Interviewer: The target is a lipoprotein: MRPAVLFPVGLALAGLASCGPQGAPEAAAADEEFAPVYKGTETRLLDEDLVEFLIEMEGARGIPDVEAYARCAAAQYTLIRGYGFARHLRTNVAERGGVWRGDAIYTISAALPRGLQTIDAEVTVRDCREQGIPTI

The starting nanobody is: EVQLVESGGGLVQPGGSLTLSCAASGFTFSSNYMAWYRQAPGKKRELVAGIYPDGSTRYMDSVKGRFTISRDNAKNSVYLQMNSLRAEDTAVYYCATLDISSRTAELVWGQGTLVTVSS

Modelled complex:
């Protein structure tokens, strides 16, 4: 049911509801075609608790897919080091020729850090497994 | 190019206080993680305190409650207020940040400032 269509006069002003109805609404088929290729992760220890994850993938839909791959590596690494939490500092993303590269930096810790960029490593690894994103 | 200049080190008695300063240039200061490290004779360099872009902080256990890291984004400066100093705090103190101007990040340091806690 498309409530937004209940107003066919939905204005010459191109209504504020969901973006224009133009285009390829067959997103369902496109979603089934998401087939990323995770090409690997390199871990660089910048300091004892400050870690850089270099990831490479093909088939990313955008920056969030690259960030998710890096987050999964960071979460698993955190557990390997015997810690429970990580805090994201930044992720630089570049794409060339269909290959996406992420350069992500995290701090890791035993206690829950303050701030919105914090991840629980056990929860995150579980989420990664459910989404089919490899860890390290 | 990232430049970090530490100042404020010196000789201080046990129980005393000292404020370290670090002037930074060559990067967008307000968006960078900043840190203080120290290296005592015969020991490896270790994190003392860090401060995130949003102002939240982290500390090594032995300095919690005694040291306070802060930043002033308008002055591109980071500070370390050190109170209740102990002989074990004697070290060269380094200001540090991440240099991301190349393809991979590097942790970079200033030249350091010596803090000596001695009676």
């Amino acid at each position: 049911m498309r409530p937004a269509v209940l107003f066919p006069v939905g204005l010459a002003l191109a209504g504020l509801a969901s973006c224009g109805p133009q285009g390829a609404p067959e997103a369902a088929a496109a979603d089934e075609e998401f087939a990323p290729v995770y090409k690997g992760t390199e871990t660089r220890l910048l300091d004892e608790d400050l870690v850089e994850f270099l990831i490479e993938m093909e088939g990313a839909r955008g920056i969030p897919d690259v960030e998710a791959y890096a987050r999964c590596a960071a979460a698993q690494y955190t557990l390997i080091r015997g810690y429970g939490f990580a805090r994201h500092l930044r992720t630089n993303v570049a794409e060339r020729g269909g290959v996406w590269r992420g350069d992500a930096i995290y701090t890791i810790s035993a206690a829950l850090p303050r701030g919105l960029q914090t991840i629980d490593a056990e929860v995150t690894v579980r989420d990664c497994r459910e989404q089919g994103i490899p860890t390290i | 190019e990232v430049q970090l200049v530490e100042s404020g080190g010196g000789l201080v008695q046990p129980g005393g206080s000292l404020t370290l300063s670090c002037a930074a240039s060559g990067f967008t200061f307000s968006s960078n993680y900043m840190a203080w490290y120290r290296q005592a004779p015969g020991k490896k360099r270790e994190l003392v305190a860090g401060i995130y872009p949003d102002g939240s902080t982290r500390y090594m256990d032995s300095v919690k409650g005694r040291f306070t890291i802060s930043r002033d984004n308008a002055k591109n400066s980071v500070y370390l207020q050190m109170n209740s100093l102990r002989a074990e705090d004697t070290a060269v103190y380094y200001c540090a940040t991440l240099d991301i101007s190349s393809r991979t990040a590097e942790l970079v340091w200033g030249q350091g400032t010596l803090v000596t806690v001695s009676s």

Designer: All structures and binding outcomes here are computed predictions, not measurements.

Interviewer: Numbering each chain sequentially, does L to V at binder position 98 weaken or strengthen the association?

Designer: It is predicted to strengthen it, and this mutant becomes the baseline. Both side chains rest against target I105 from CDR3. With valine, binder A105 gains packing against target E52, while binder L107 loses target L50. The smaller residue may let the loop settle differently.

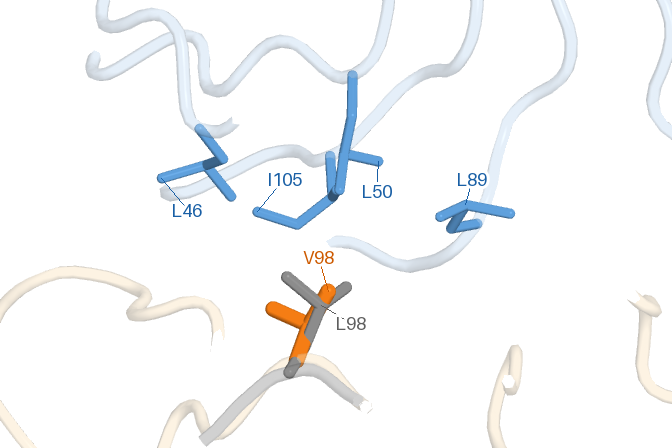
L to V at position 98 near target L46, L50, L89 and I105, with the old side chain gray, the new orange and target residues blue. Throughout, dashed lines are the polar contacts of just the one model drawn; a bond that most other predictions lack is treated as absent in the text.

Interviewer: Is the binder tighter or looser with R to Q at position 58, T to R at 104 and A to G at 105?

Designer: Far looser in the prediction, with no reliable bound arrangement, so the baseline stays. Binder R58 in CDR2 normally forms a salt bridge with target D49, which neutral glutamine cannot. In CDR3, glycine removes alanine's packing against target L46, E52 and I105, and arginine brings positive charge near target R44. Any of these could be responsible.

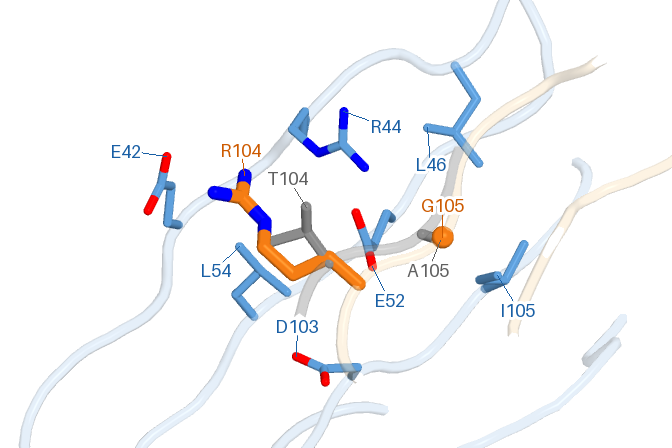
A to G at position 105 and T to R at 104, near target R44, L46, E52 and I105.

Interviewer: Does it hold on more tightly with P to T at position 53, I to Y at 100 and A to Y at 105?

Designer: The prediction says yes, and all three carry forward. Binder Y100 keeps isoleucine's contact with target R90 and adds I105. Binder Y105 lies against target E52, D103 and I105, hydrogen bonding to N92 and the D103 backbone, though alanine's backbone bonds and L46 contact drop away. Tyrosine's ring and hydroxyl plausibly suit these partly greasy, partly polar strands. Position 53 makes no lasting contact either way, but this mutant cannot apportion the credit.

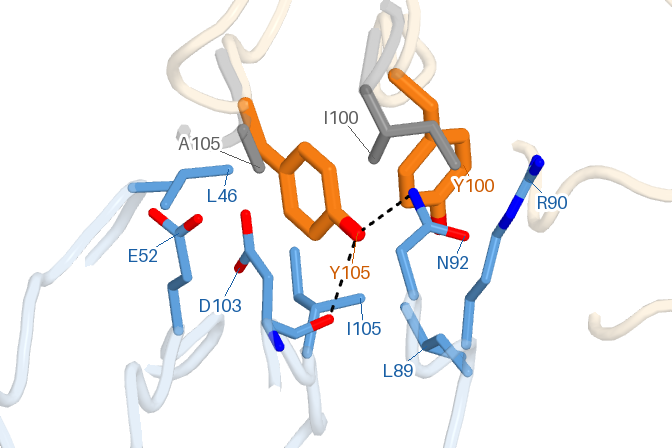
A to Y at position 105 and I to Y at 100, near target E52, R90, N92, D103 and I105.

Interviewer: Would S to G at position 102 be worth keeping?

Designer: Yes, predicted binding improves, and it joins the baseline. Neither residue steadily touches the target, so contacts do not explain this. Glycine might ease a turn in CDR3.

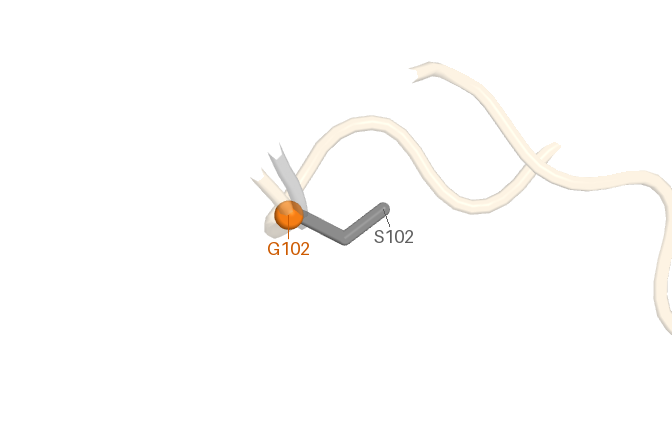
S to G at position 102, with no target residue close enough to draw.

Interviewer: Does S to G at position 56 weaken or strengthen the association?

Designer: Neither, as modelled, so serine stays. This CDR2 residue hydrogen bonds to target R87 and the R114 backbone, whereas glycine only grazes R114. Those bonds seem dispensable, perhaps because water satisfies the same groups about as well.

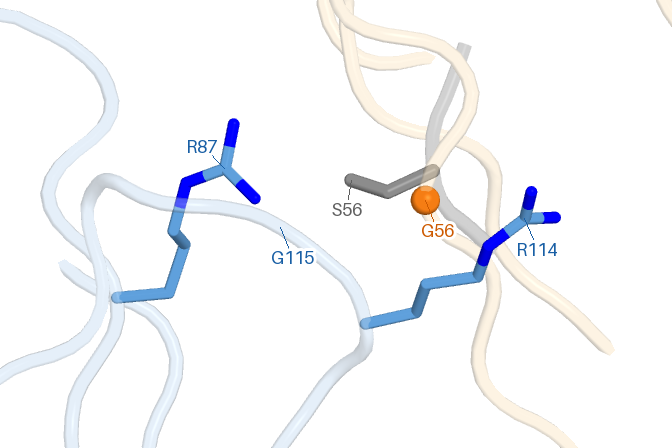
S to G at position 56, near target R87, R114 and G115.

Interviewer: Relative to the baseline, is Y to N at position 100 tighter or looser?

Designer: Looser by prediction, so it is dropped. Asparagine gives up the ring's packing against target R90 and I105 and merely brushes N92 and D103. Binder T104 picks up contacts with target R44 and E52, apparently without making up the loss.

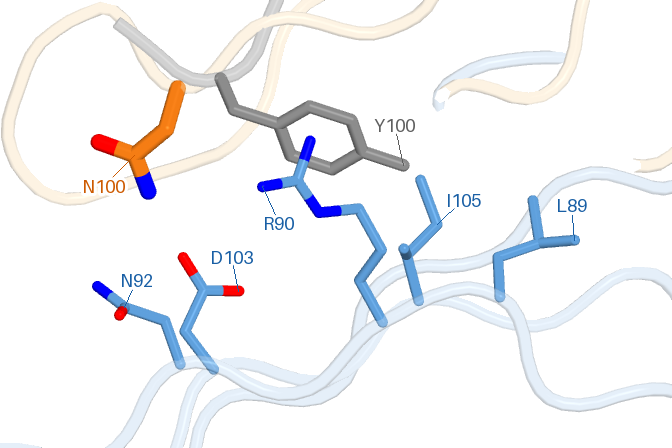
Y to N at position 100, near target R90, N92, D103 and I105.

Interviewer: Does Y to L at position 52 give a firmer hold?

Designer: Seemingly not. The predicted grip loosens greatly, no convincing placement emerges, and tyrosine stays. In CDR2, it lies against target R87, L89 and T107 and hydrogen bonds to T107. Leucine has neither the flat ring nor the hydroxyl, and either may be needed.

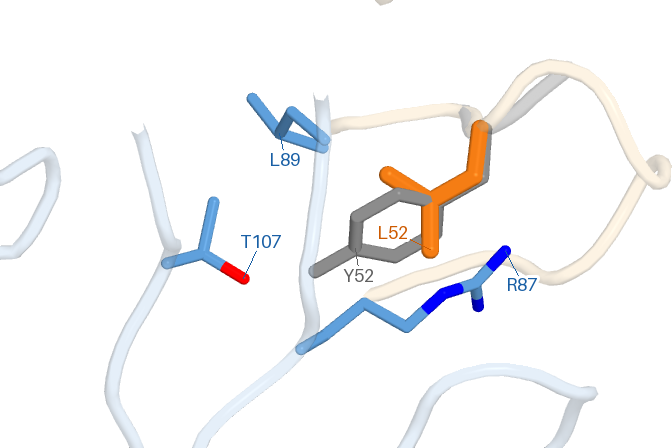
Y to L at position 52, laid onto the baseline pose near target R87, L89 and T107.

Interviewer: Would D to Q at position 54 be worth adopting?

Designer: No, predicted binding declines sharply, leaving no trustworthy complex. Binder D54 in CDR2 forms a salt bridge with target R87. Glutamine is longer and uncharged, which suggests that polarity alone cannot replace a well-placed carboxylate.

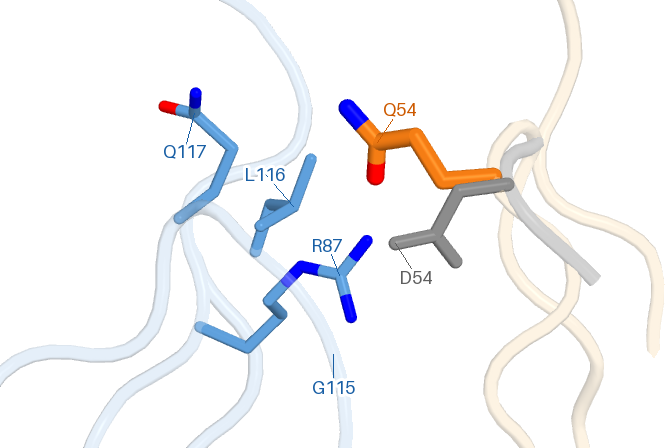
D to Q at position 54, laid onto the baseline pose near target R87, G115 and L116.

Interviewer: Do T to P at position 53, Y to I at 100 and Y to A at 105 weaken or strengthen the association?

Designer: They weaken it in the prediction, so the baseline holds. Reverting position 100 loses contact with target I105. Reverting position 105 loses the hydrogen bonds to target N92 and D103, although alanine regains L46 packing and a backbone bond to E52. The earlier trio thus still seems useful with binder G102 present.

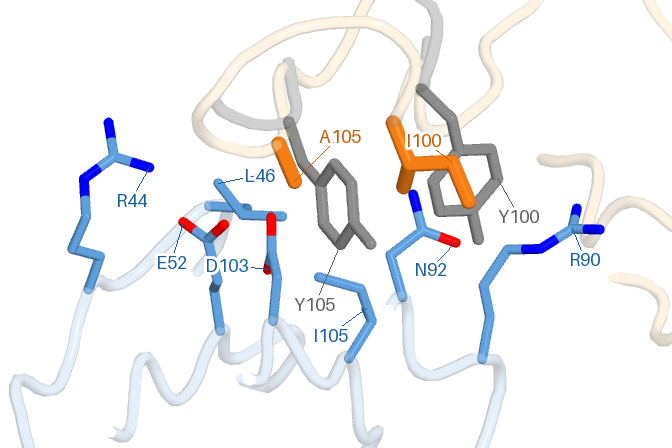
Y to A at position 105 and Y to I at 100, near target E52, R90, N92, D103 and I105.

Interviewer: Is binding tighter or looser with S to G at position 56, E to S at 106 and L to I at 107?

Designer: Neither. Expected affinity roughly matches the baseline, which stays. Position 56 loses its contacts, and 106 only skims the target either way. Binder I107 keeps leucine's hydrophobic partners, target L46 and L50, but loses D47. New contacts from binder T104 to target R44 and L54 may offset these losses.

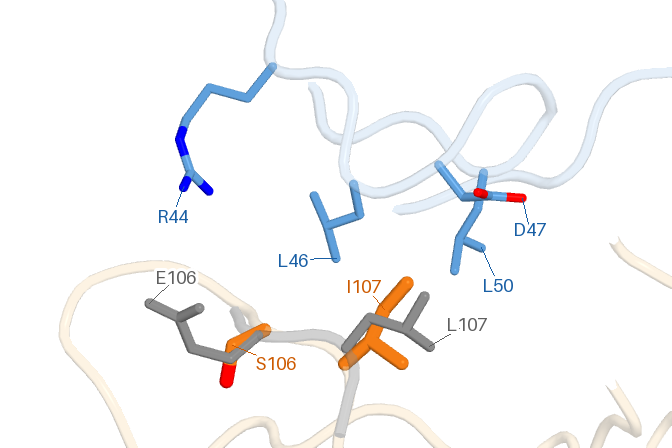
L to I at position 107 and E to S at 106, near target R44, L46, D47 and L50.

Interviewer: Does it grip more tightly with Y to K at position 52, R to W at 103 and L to R at 107?

Designer: No, the modelled grip is far looser, with no dependable pose, and none is kept. Lysine removes the ring beside target R87 and brings a like charge. Arginine at 107 puts charge against target L46 and L50, while binder R103 has no steady contact to lose. Given the leucine mutant, losing binder Y52 might suffice, but it is not isolated here.

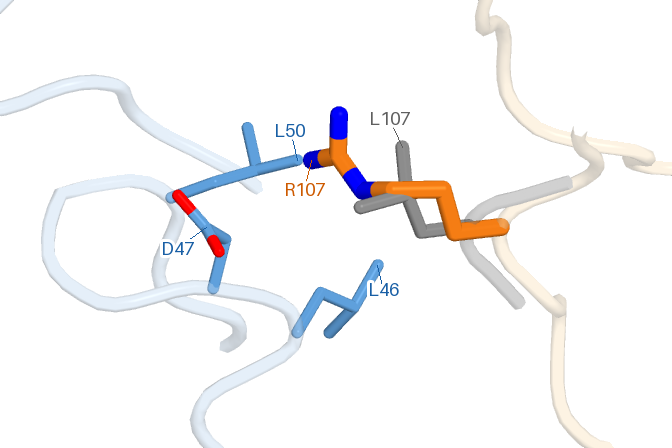
L to R at position 107, laid onto the baseline pose near target L46, D47 and L50.

Interviewer: Is Y to L at position 100 worth keeping?

Designer: No, computed binding declines. Leucine still meets target R90 but misses I105. Asparagine and isoleucine miss it too, so tyrosine's advantage may lie in spanning both residues.

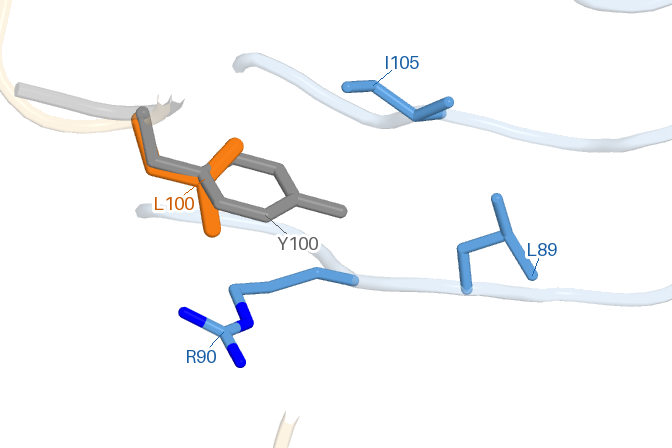
Y to L at position 100, near target L89, R90 and I105.

Interviewer: Do Y to S at position 33, D to I at 54 and S to W at 56 weaken or strengthen the association?

Designer: They are predicted to weaken it severely, with no credible docking, so the baseline stands. Serine removes the CDR1 ring resting on target L89, isoleucine cannot pair with target R87, and tryptophan may crowd the target's R114 loop. Their separate effects are unknown.

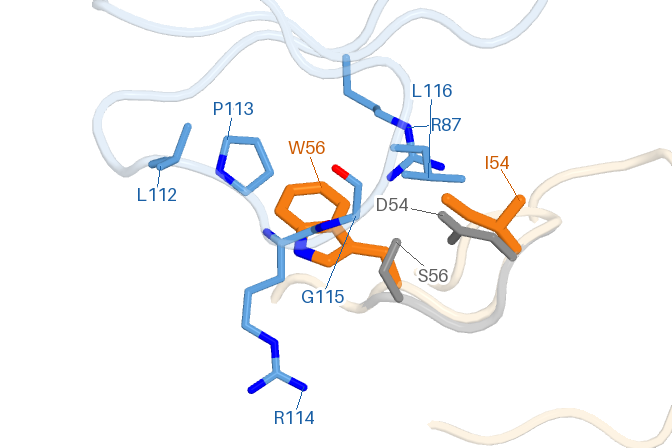
S to W at position 56 and D to I at 54, laid onto the baseline pose near target R87, R114, G115 and L116.

Interviewer: Is T to Y at position 104 tighter or looser than the baseline?

Designer: Neither, as predicted affinity is similar, and threonine remains. It hardly reaches target R44, whereas tyrosine leans on target R44 and L54, and binder Y105 adds a backbone bond to target E52. These extra CDR3 contacts bring no evident benefit.

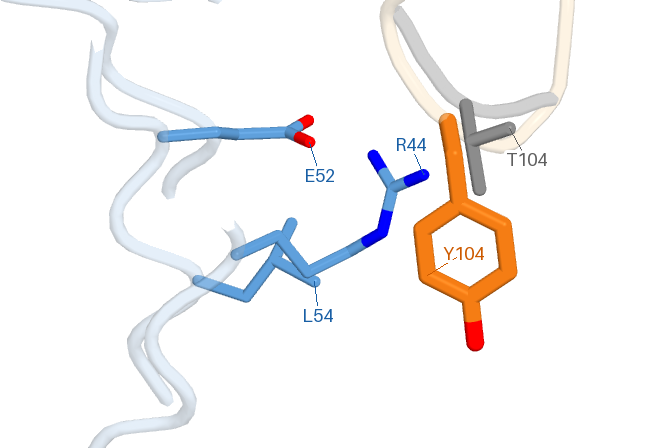
T to Y at position 104, near target R44, E52 and L54.

Interviewer: Does Y to I at position 52 hold the target more tightly?

Designer: Seemingly not. Its predicted hold is much weaker, so it is set aside. The binder adopts a different pose, with isoleucine against target I105 instead of R87, L89 and T107. As with leucine, hydrophobicity alone seems unable to replace this tyrosine.

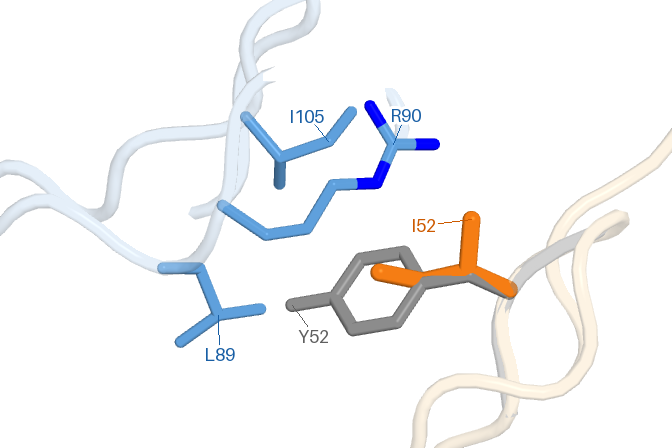
Y to I at position 52, with the old binder laid onto the new pose near target L89, R90 and I105.

Interviewer: Which design comes out best?

Designer: The one carrying T53, V98, Y100, G102 and Y105, which has a confidently modelled interface and is predicted to bind far better than the start: EVQLVESGGGLVQPGGSLTLSCAASGFTFSSNYMAWYRQAPGKKRELVAGIYTDGSTRYMDSVKGRFTISRDNAKNSVYLQMNSLRAEDTAVYYCATVDYSGRTYELVWGQGTLVTVSS

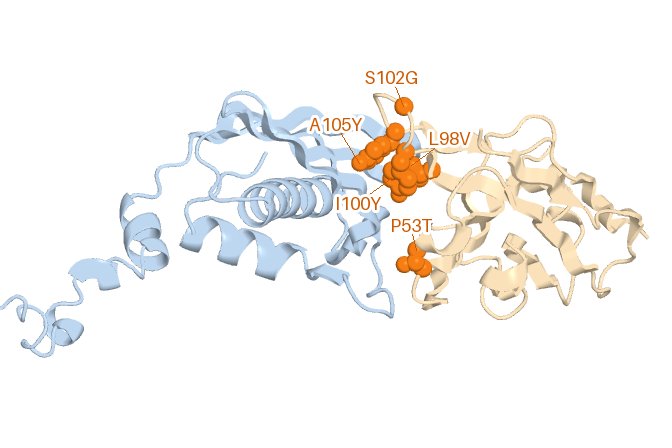
The final complex, with the target pale blue, the binder pale orange and side chains that differ from the start as orange spheres.

Interviewer: What does this target want from a binder?

Designer: In CDR2, the predictions favor tyrosine at 52 against target R87, L89 and T107, and aspartate at 54 paired with R87. In CDR3, they favor compact valine at 98, glycine at 102, and tyrosine at 100 spanning target R90 and I105. Tyrosine at 105, bonding to target N92 and D103, is favored too, though only tested in combination.

Binder Y33 on target L89, framework Y37 on target D47, and binder L107 on target L46 and L50 also support the modelled interface, but none is tested alone. Extra contacts at binder positions 56 and 104 seem to buy little. The predictions argue against aliphatic replacements at 52, losing the charge at 54, and smaller side chains at 100.